# Mutating a nanobody against a signal recognition particle protein

The target, signal recognition particle from Hyphomicrobiales (possibly a single domain of it): MNRILAIGLCLLASGPALAWDEAQRNTLARSLATLLASEAACELSYSQDAIRLFIDKQVPANDMQFPTELTNSLFFRAEELKEMSASQKTAHCHQIERIARSYSFIK

The starting nanobody, numbered sequentially along its chain: QVQLQESGGGLVQAGSSLRLACAATGSISESFILGWYRQAPGKQRGMVAIISYDGRTKYADSVKGRFTISRDNAKNTVYLQMNSLKPEDTATYYCHAVRLRIDDVTIRRESYWGQGTQVTVSS

Backbone model:
């Protein structure tokens, strides 16, 4: 009769097979799109090997929807970046540089 | 190759509405973002609205609430409904199709433009 315990144990399982879904793909693709669109805007120069390693670690090799979401997000982000004021750009690029360094895209 | 044909431009009074249409033919696909750009004399060409295949949109601040972009994926056609037109909306309106491709980590842009359609809003 311990249905609550059985249900709780099933819901607490965090297997690797359930870690990658549409929400995680879209979140990662949009975050990476922001970083990539910001490379030129923030006058940064990313390591191409670091970008490959980041994608290889985070994205399942068979997810063909990730490249589509990434490229769509890249274009939308590029249009957003054109509309920033000088102060907005300064704040944005400061945070981008910190994030890019944390992923080893820059030294 | 992709060809884009605009229609629906014209001369209207301020406060009027117009609906632009752009038919895309050729090797168009789901990976293309469609959009409308405009250029007034002495100004740079600027984004008006863009739409992805799955309906994600972005608008220029100057047209939010007045203009609506939509696409009919079965006809490969994009529309711009322009309401409450102002003299400041006077411009040549261009249809645009763009696809970004990622080759390894290199981003490649594939872009096509229509010939443009004139919209003139008189006061």
């Amino acid at each position: 009769m311990n249905r609550i315990l059985a249900i709780g144990l099933c819901l607490l399982a965090s297997g690797p097979a359930l870690a990658w879904d549409e929400a995680q793909r879209n979140t990662l693709a949009r975050s990476l799109a922001t970083l990539l669109a910001s490379e030129a805007a923030c006058e940064l120069s990313y390591s191409q090997d670091a970008i490959r390693l980041f994608i290889d670690k985070q994205v399942p090799a068979n997810d063909m929807q990730f490249p589509t979401e990434l490229t769509n997000s890249l274009f939308f982000r590029a249009e957003e970046l054109k509309e920033m004021s000088a102060s907005q750009k300064t704040a944005h690029c400061h945070q981008i540089e910190r994030i890019a360094r944390s992923y080893s895209f820059i030294k | 190759q992709v060809q884009l044909q605009e229609s629906g431009g014209g001369l209207v009074q301020a406060g009027s509405s117009l609906r632009l249409a752009c038919a895309a033919t050729g090797s168009i696909s789901e990976s293309f973002i469609l959009g409308w750009y405009r250029q007034a004399p002495g100004k740079q060409r600027g984004m008006v609205a863009i739409i992805s295949y799955d309906g994600r949109t972005k608008y220029a601040d100057s047209v939010k609430g007045r203009f609506t972009i939509s696409r009919d994926n079965a006809k490969n056609t994009v529309y711009l409904q322009m309401n409450s037109l102002k003299p400041e909306d006077t411009a040549t309106y261009y249809c645009h199709a763009v696809r970004l491709r990622i080759d390894d980590v290199t981003i490649r842009r594939e872009s096509y433009w229509g010939q443009g359609t004139q919209v003139t809003v008189s006061s």

All structures and changes in binding described here are predictions, not measurements.

## Round 1: Lys58Tyr

Lys58Tyr, in CDR2, makes predicted binding far weaker than that of the starting design, our first reference. The lysine lies against the target's Phe76 and Glu80 and forms a salt bridge with its Glu83. With tyrosine, the nanobody cannot be placed reliably on the target. A rigid ring may fit this acidic patch poorly, but no new contacts are available to confirm it.

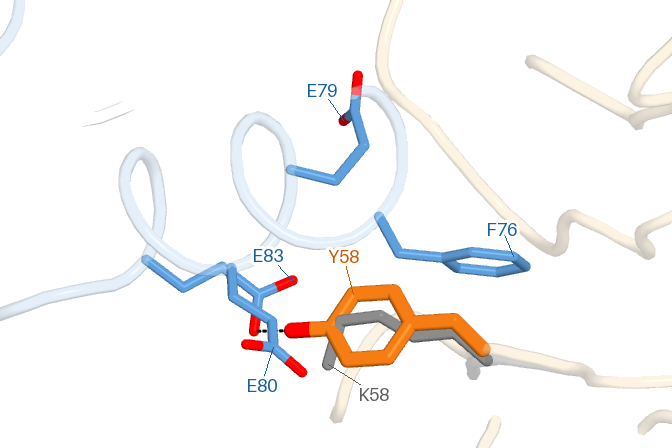
Lys58Tyr near target Phe76, Glu79, Glu80 and Glu83, with the old side chain in gray, the new one in orange and target residues in blue. These views use one predicted model apiece and draw its polar contacts as dashes; the text follows the consensus of the predictions, so the two can differ.

## Round 2: Ile50Arg/Ile102Ala

Predicted affinity decreases sharply with Ile50Arg/Ile102Ala. In the reference, Ile50 of CDR2 rests on target Phe75, Phe76 and Glu79, while Ile102 of CDR3 meets target Leu70 and Thr71. The variant yields no dependable structure. Burying a charge against aromatic rings could be costly, as could shortening a hydrophobic side chain, and this pair cannot separate the two.

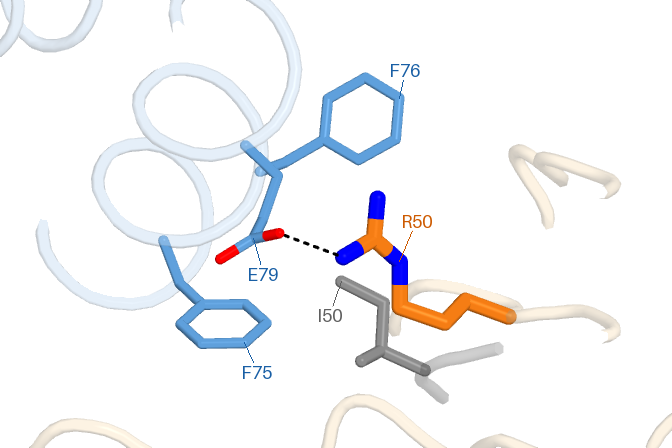
Ile50Arg beside target Phe75, Phe76 and Glu79.

## Round 3: Lys58Asn

Lys58Asn is predicted to be very harmful. Asparagine is short and neutral, so it is unlikely to reproduce lysine's contacts with target Phe76, Glu80 and Glu83, though the modelled complex is too uncertain to inspect. Since it fares as badly as tyrosine, bulk alone seems not to explain this position.

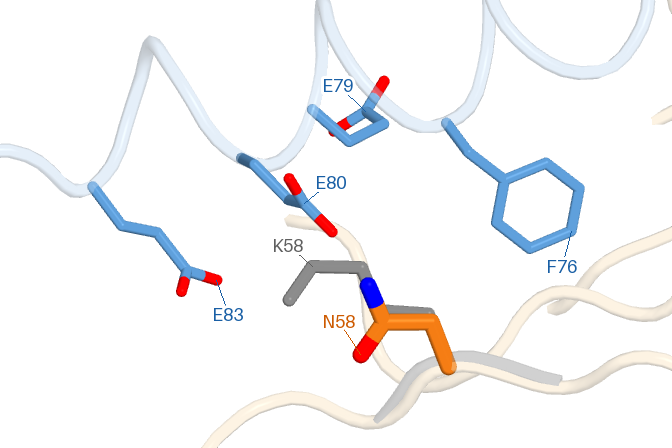
Lys58Asn, with the variant laid onto the earlier design's pose, near target Phe76, Glu79, Glu80 and Glu83.

## Round 4: Ile33Asp/Arg56Ser

With Ile33Asp/Arg56Ser, predicted binding is greatly reduced, and no reliable complex emerges. Ile33 of CDR1 normally sits against target Asn72, Phe75 and Phe76, a largely aromatic setting ill suited to a carboxylate. Arg56 of CDR2, although close to the target's positive Arg30, makes a salt bridge to its Glu69, hydrogen-bonds to its Ser73 and leans on its Phe76. Serine probably lacks the reach for that. Either mutation could be responsible.

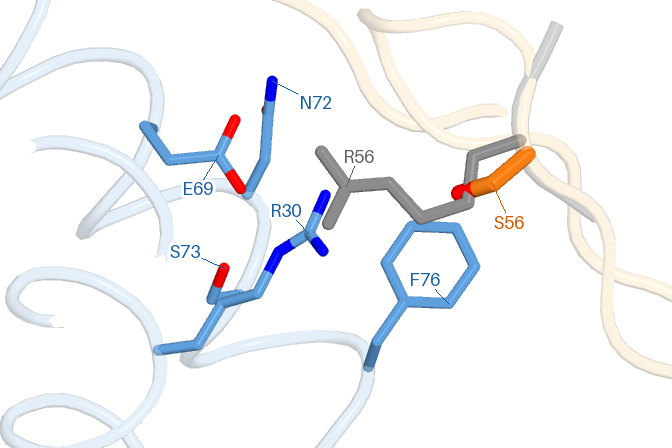
Arg56Ser, with the variant superimposed on the earlier design's pose, among target Arg30, Glu69, Asn72, Ser73 and Phe76.

## Round 5: Ile33Leu/Asp104Tyr

Ile33Leu/Asp104Tyr leaves predicted binding essentially unchanged, so the starting design remains the reference. Leu33 touches the same target residues as isoleucine. In CDR3, Tyr104 trades the salt bridge with target Arg52 for a backbone hydrogen bond. The binder gains packing on target Pro67, Leo70 and Asn72 but loses hydrogen bonds to Ser73 and Glu79, and these effects may cancel.

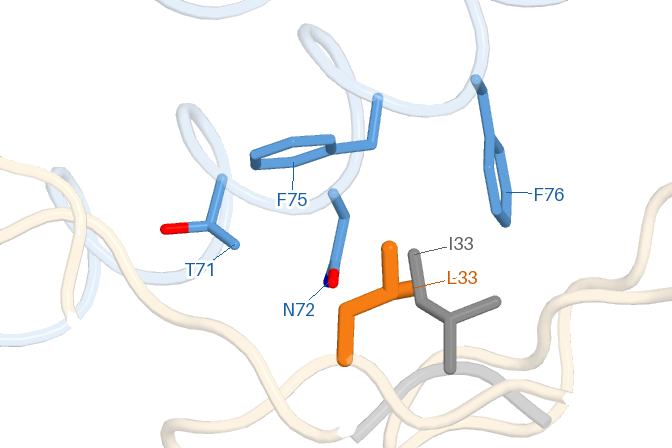
Ile33Leu beside target Thr71, Asn72, Phe75 and Phe76.

## Round 6: Arg101Thr/Ile107Val/Ser111Asp

Predicted affinity increases with the CDR3 mutations Arg101Thr/Ile107Val/Ser111Asp, and this variant becomes the reference. Position 101 only grazes target Thr71 before and after, Val107 keeps isoleucine's contact with target Leu74, and position 111 has no lasting partner. The loop becomes more negative, but the contacts do not explain the gain or single out one mutation.

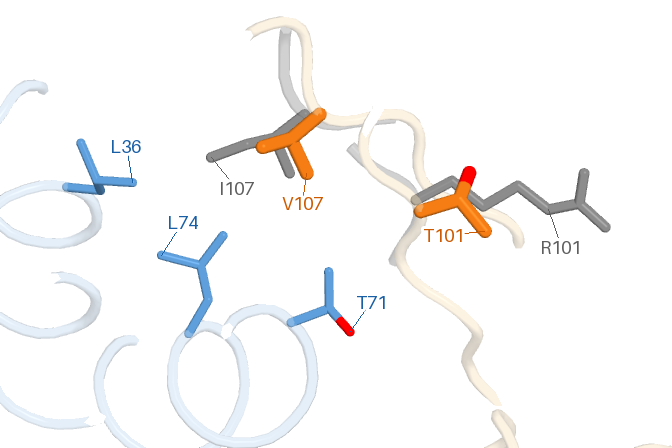
Ile107Val and Arg101Thr with target Leu36, Thr71 and Leu74.

## Round 7: Val107Thr

Val107Thr weakens predicted binding and is dropped. Threonine has nearly the shape of valine, with a hydroxyl replacing a methyl, so this comparison mainly tests polarity. The contact with target Leu74 disappears. The binder's Leu100 also leaves Leu74, and its Val105 leaves target Ile51 and Arg52. A nonpolar residue at 107 apparently helps seat the surrounding loop.

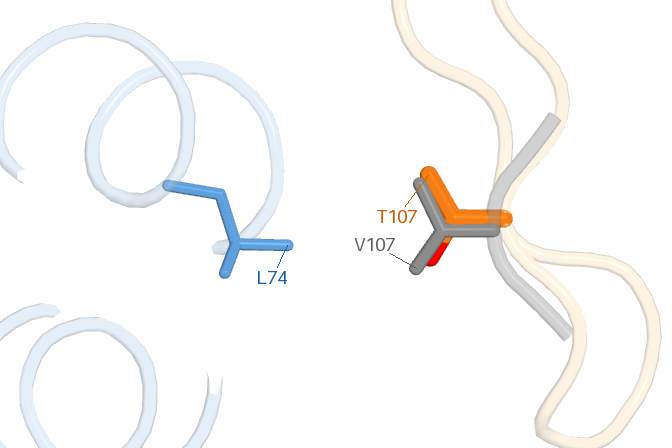
Val107Thr next to target Leu74.

## Round 8: Ile102Leu

Ile102Leu is predicted to be helpful and joins the reference. This CDR3 side chain shifts from target Leu70 and Thr71 to target Pro67. The two residues are equal in size and similarly hydrophobic, so the gain probably comes from shape: leucine branches farther from the backbone, which may suit this stretch of helix.

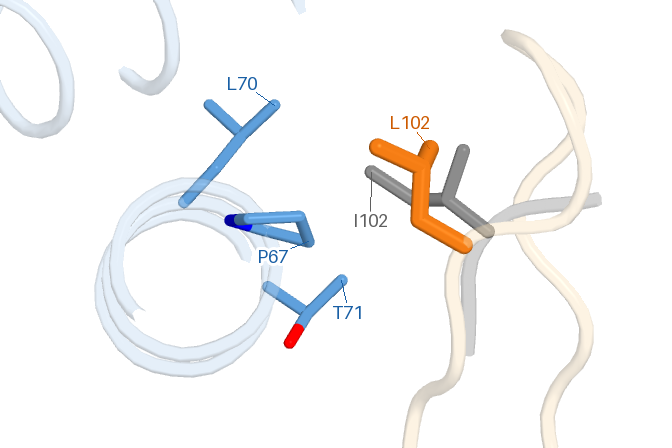
Ile102Leu with target Pro67, Leu70 and Thr71.

## Round 9: Ser29Asp/Lys58Gly

Ser29Asp/Lys58Gly improves predicted binding, and both mutations are carried forward. Position 29, in CDR1, has no stable target contact in either form. In the outgoing reference, Lys58 touches target Phe76 and Glu80 but already lacks its original salt bridge. Gly58 merely brushes Phe76, while the binder's framework Asp61 gains a backbone hydrogen bond to target Glu83.

Lysine is therefore dispensable in this background. Glycine may allow a closer approach or a backbone shape that tyrosine and asparagine do not, although Asp29 could also contribute.

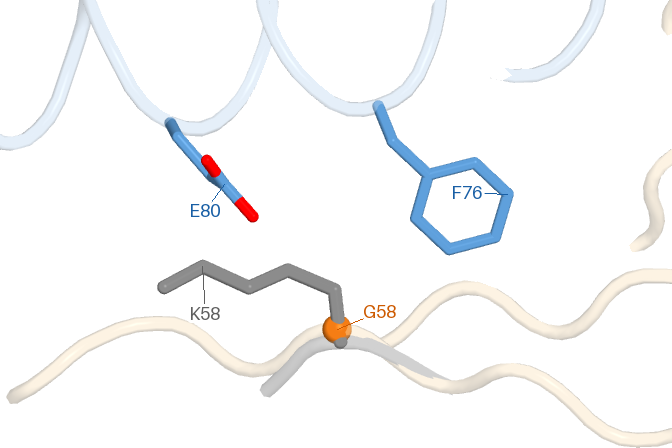
Lys58Gly near target Phe76 and Glu80.

## Round 10: Glu110Arg

The CDR3 charge reversal Glu110Arg is predicted to be harmless but brings no gain, and the reference stands. Neither side chain holds onto the target, which may explain the tolerance. Elsewhere, the binder's Leu102 and Val107 pick up packing on target Thr71, while backbone hydrogen bonds to target Thr71 and Glu83 and packing on Glu79 are lost.

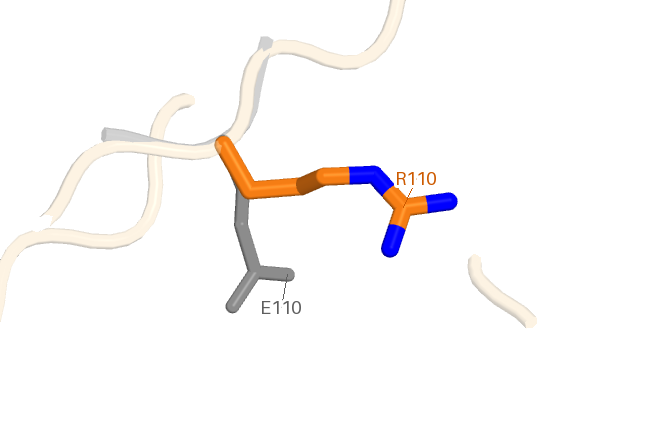
Glu110Arg, with no target residue close enough to draw.

## Round 11: Val105Tyr

Predicted binding is weaker with Val105Tyr, which is not kept. Valine, in CDR3, nestles among target Gln48, Ile51 and Arg52. Tyrosine retains only Arg52, and the binder's neighboring Asp104 loses its salt bridge to that residue. The ring seems too large for a spot that suits a compact aliphatic group.

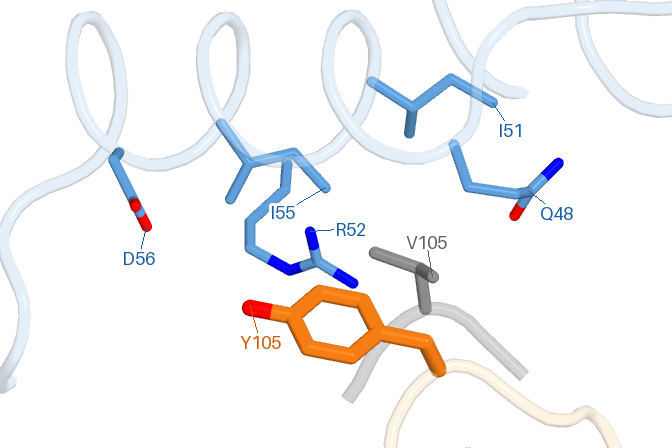
Val105Tyr among target Gln48, Ile51, Arg52, Ile55 and Asp56.

## Round 12: Ser52Gln/Leu102Met

Ser52Gln/Leu102Met causes a large decrease in predicted affinity. In CDR2, Gln52 keeps serine's contact with target Phe76 and adds target Asn72. Leu102 reaches target Pro67 and Leu70 in the current reference, whereas methionine keeps only Leu70. The binder's framework Tyr37 also stops packing against target Glu79. Crowding at 52, a poorer fit at 102, or both may outweigh the added contact.

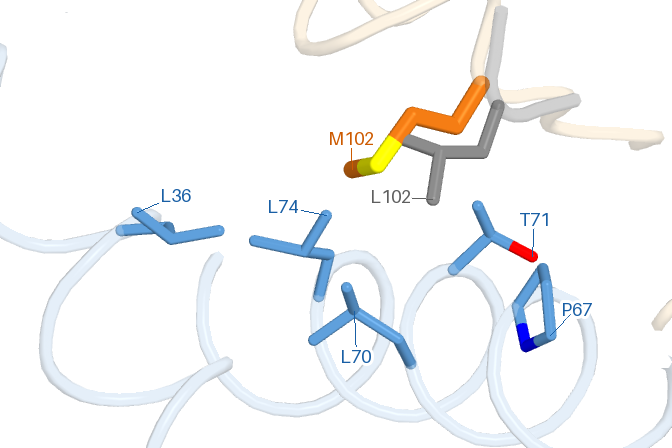
Leu102Met with target Leu36, Pro67, Leu70, Thr71 and Leu74.

## Round 13: Ser31Asn/Asp103Glu

After Ser31Asn/Asp103Glu, predicted binding is about the same, and neither mutation is adopted. Ser31 of CDR1 hardly reaches target Asn72, whereas asparagine hydrogen-bonds to target Thr68. Position 103, in CDR3, stays without a steady partner. The binder's Leu102 gains target Thr71, but its Asp61 loses the bond to target Glu83. An exposed hydrogen bond often adds little because it replaces one with water.

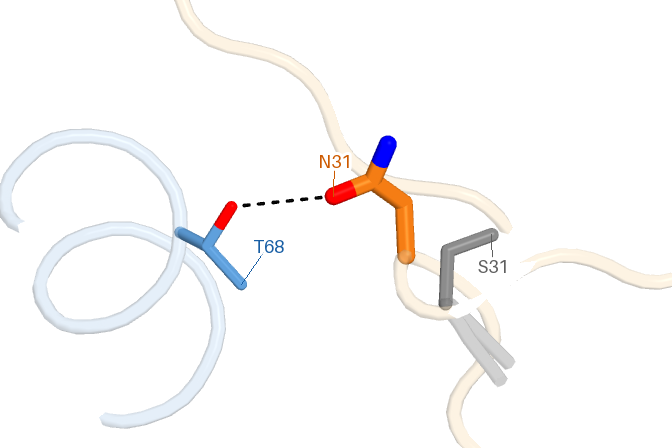
Ser31Asn beside target Thr68.

## Round 14: Val105His

Val105His strongly reduces predicted binding. Histidine keeps none of valine's contacts with target Gln48, Ile51 and Arg52. The binder also loses the salt bridge from Asp104 to target Arg52 and the packing of Tyr37 on target Glu79. As with tyrosine, a larger, more polar ring appears to unseat this part of CDR3.

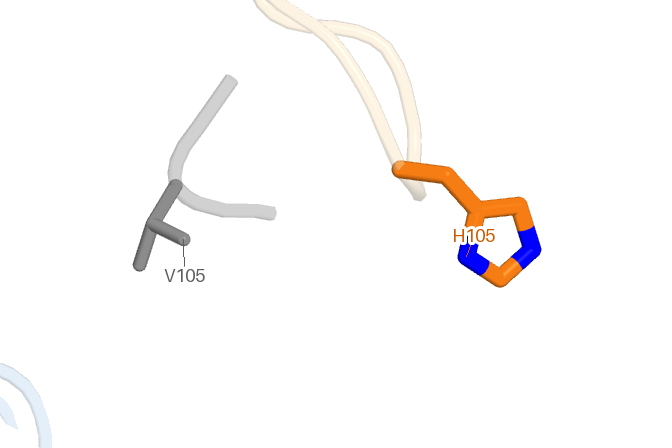
Val105His, with the old binder laid onto the new pose and no target residue near enough to draw.

## Round 15: Ile51Tyr

Predicted affinity falls steeply with Ile51Tyr in the binder's CDR2. Isoleucine only skims target Phe76, and tyrosine makes no lasting contact. Around it, however, the binder's Tyr53 engages target Thr68 and Asn72, its Ile33 leaves target Asn72 and Phe76, and its Tyr37 loses packing on target Glu79. Ile51 probably supports the loop from within, so a larger residue could disturb the interface indirectly.

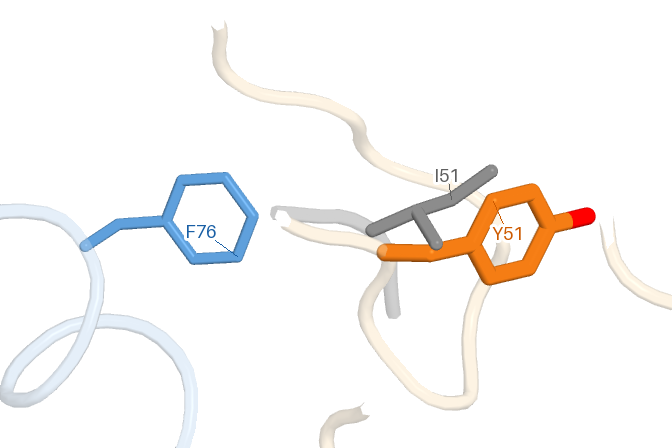
The binder's Ile51Tyr near target Phe76.

## Round 16: Ser52Tyr

Ser52Tyr is predicted to be severely harmful. Serine fits against target Phe76, but the tyrosine variant has no trustworthy placement. Together with the glutamine variant in round 12, this suggests that there is little spare room beside the target's ring.

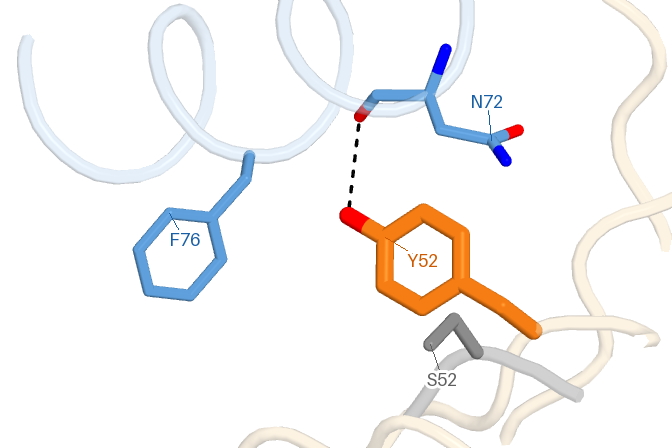
Ser52Tyr with target Asn72 and Phe76.

## Round 17: Ser31Asn/Arg99Tyr

Ser31Asn/Arg99Tyr makes no appreciable difference to predicted binding, so the reference is retained. Asn31 again hydrogen-bonds to target Thr68, and position 99 in CDR3 has no steady contact with either side chain. New packing on target Thr71 accompanies lost contacts with target Phe75, Glu79 and Glu83. In neither pairing does the bond to Thr68 come with a net gain.

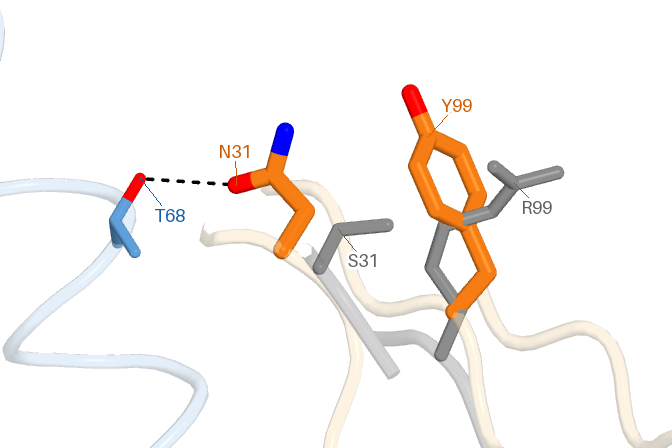
Ser31Asn and Arg99Tyr, shown with target Thr68.

## Round 18: Ser52Gly

Predicted binding is effectively unchanged by Ser52Gly, and serine stays. Glycine keeps only a faint contact with target Phe76, and the binder's His96 comes away from target Phe75. Serine's side chain thus seems to contribute little, and being small may be what matters most here.

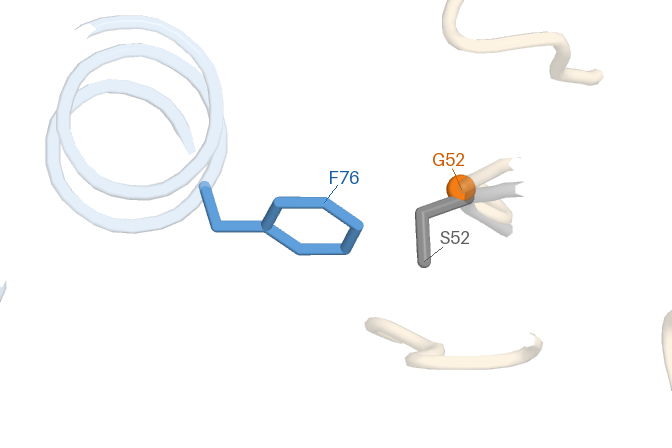
Ser52Gly next to target Phe76.

## Round 19: Leu100Asn

Leu100Asn, in CDR3, decreases predicted affinity and is set aside. Asparagine preserves both the backbone hydrogen bond to target Thr71 and the packing there, but loses target Phe75. The side chains are similar in size, which points to leucine's nonpolar contact with the ring as the useful feature.

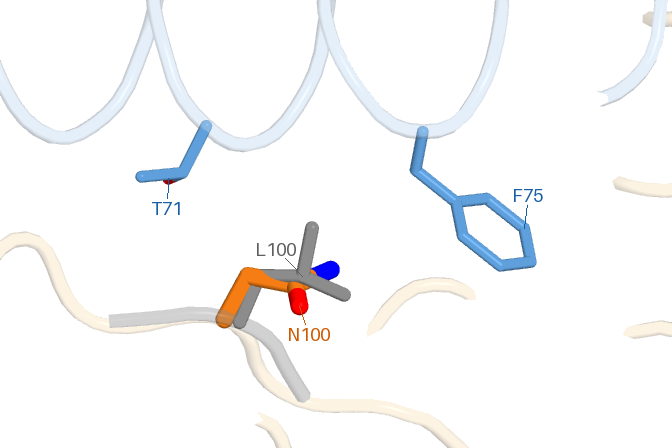
Leu100Asn beside target Thr71 and Phe75.

## The final design

The best design is the reference established in round 9, which carries Ser29Asp/Lys58Gly/Arg101Thr/Ile102Leu/Ile107Val/Ser111Asp. Its predicted binding is far stronger than that of the starting nanobody, and its interface is modelled with confidence.

Its sequence: QVQLQESGGGLVQAGSSLRLACAATGSIDESFILGWYRQAPGKQRGMVAIISYDGRTGYADSVKGRFTISRDNAKNTVYLQMNSLKPEDTATYYCHAVRLTLDDVTVRREDYWGQGTQVTVSS

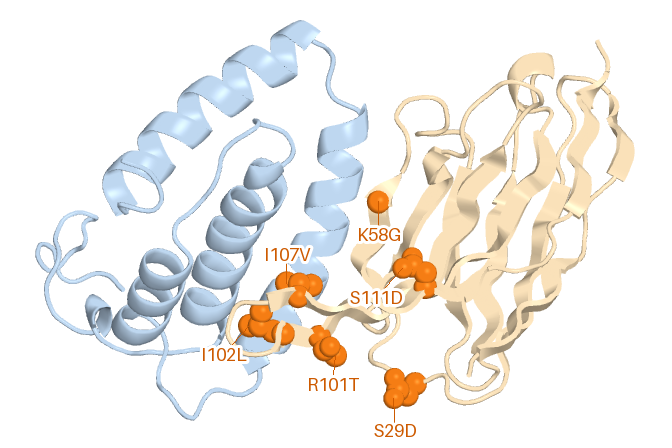
The whole final complex, with the target in pale blue, the binder in pale orange and side chains that differ from the start as orange spheres.

## What this target wants from a binder

The predictions favor nonpolar cover for the target's helical Phe75 and Phe76, supplied by the binder's Ile33, Ile50, Val98 and Leu100. They also favor closely fitted aliphatic residues along CDR3: leucine at 102 against target Pro67 and Leu70, valine at 105 against target Gln48, Ile51 and Arg52, and valine at 107 against target Leu74.

Polar contacts surround this core, with the binder's Tyr37, Arg56, Asp61 and Asp104 meeting target Glu79, Ser73, Glu83 and Arg52, respectively, although no round isolates their value. In CDR2, the favored designs have isoleucine at 51, serine or glycine at 52, and glycine at 58, the last seen only together with Asp29.

The predictions disfavor large rings at binder positions 51, 52 and 105, polar replacements at 100 and 107, and tyrosine or asparagine at 58. Charges at 33 and 50 also look risky, though each appears only alongside another mutation. Overall, fitting the target's hydrophobic surface is predicted to matter more than adding a hydrogen bond at its edge.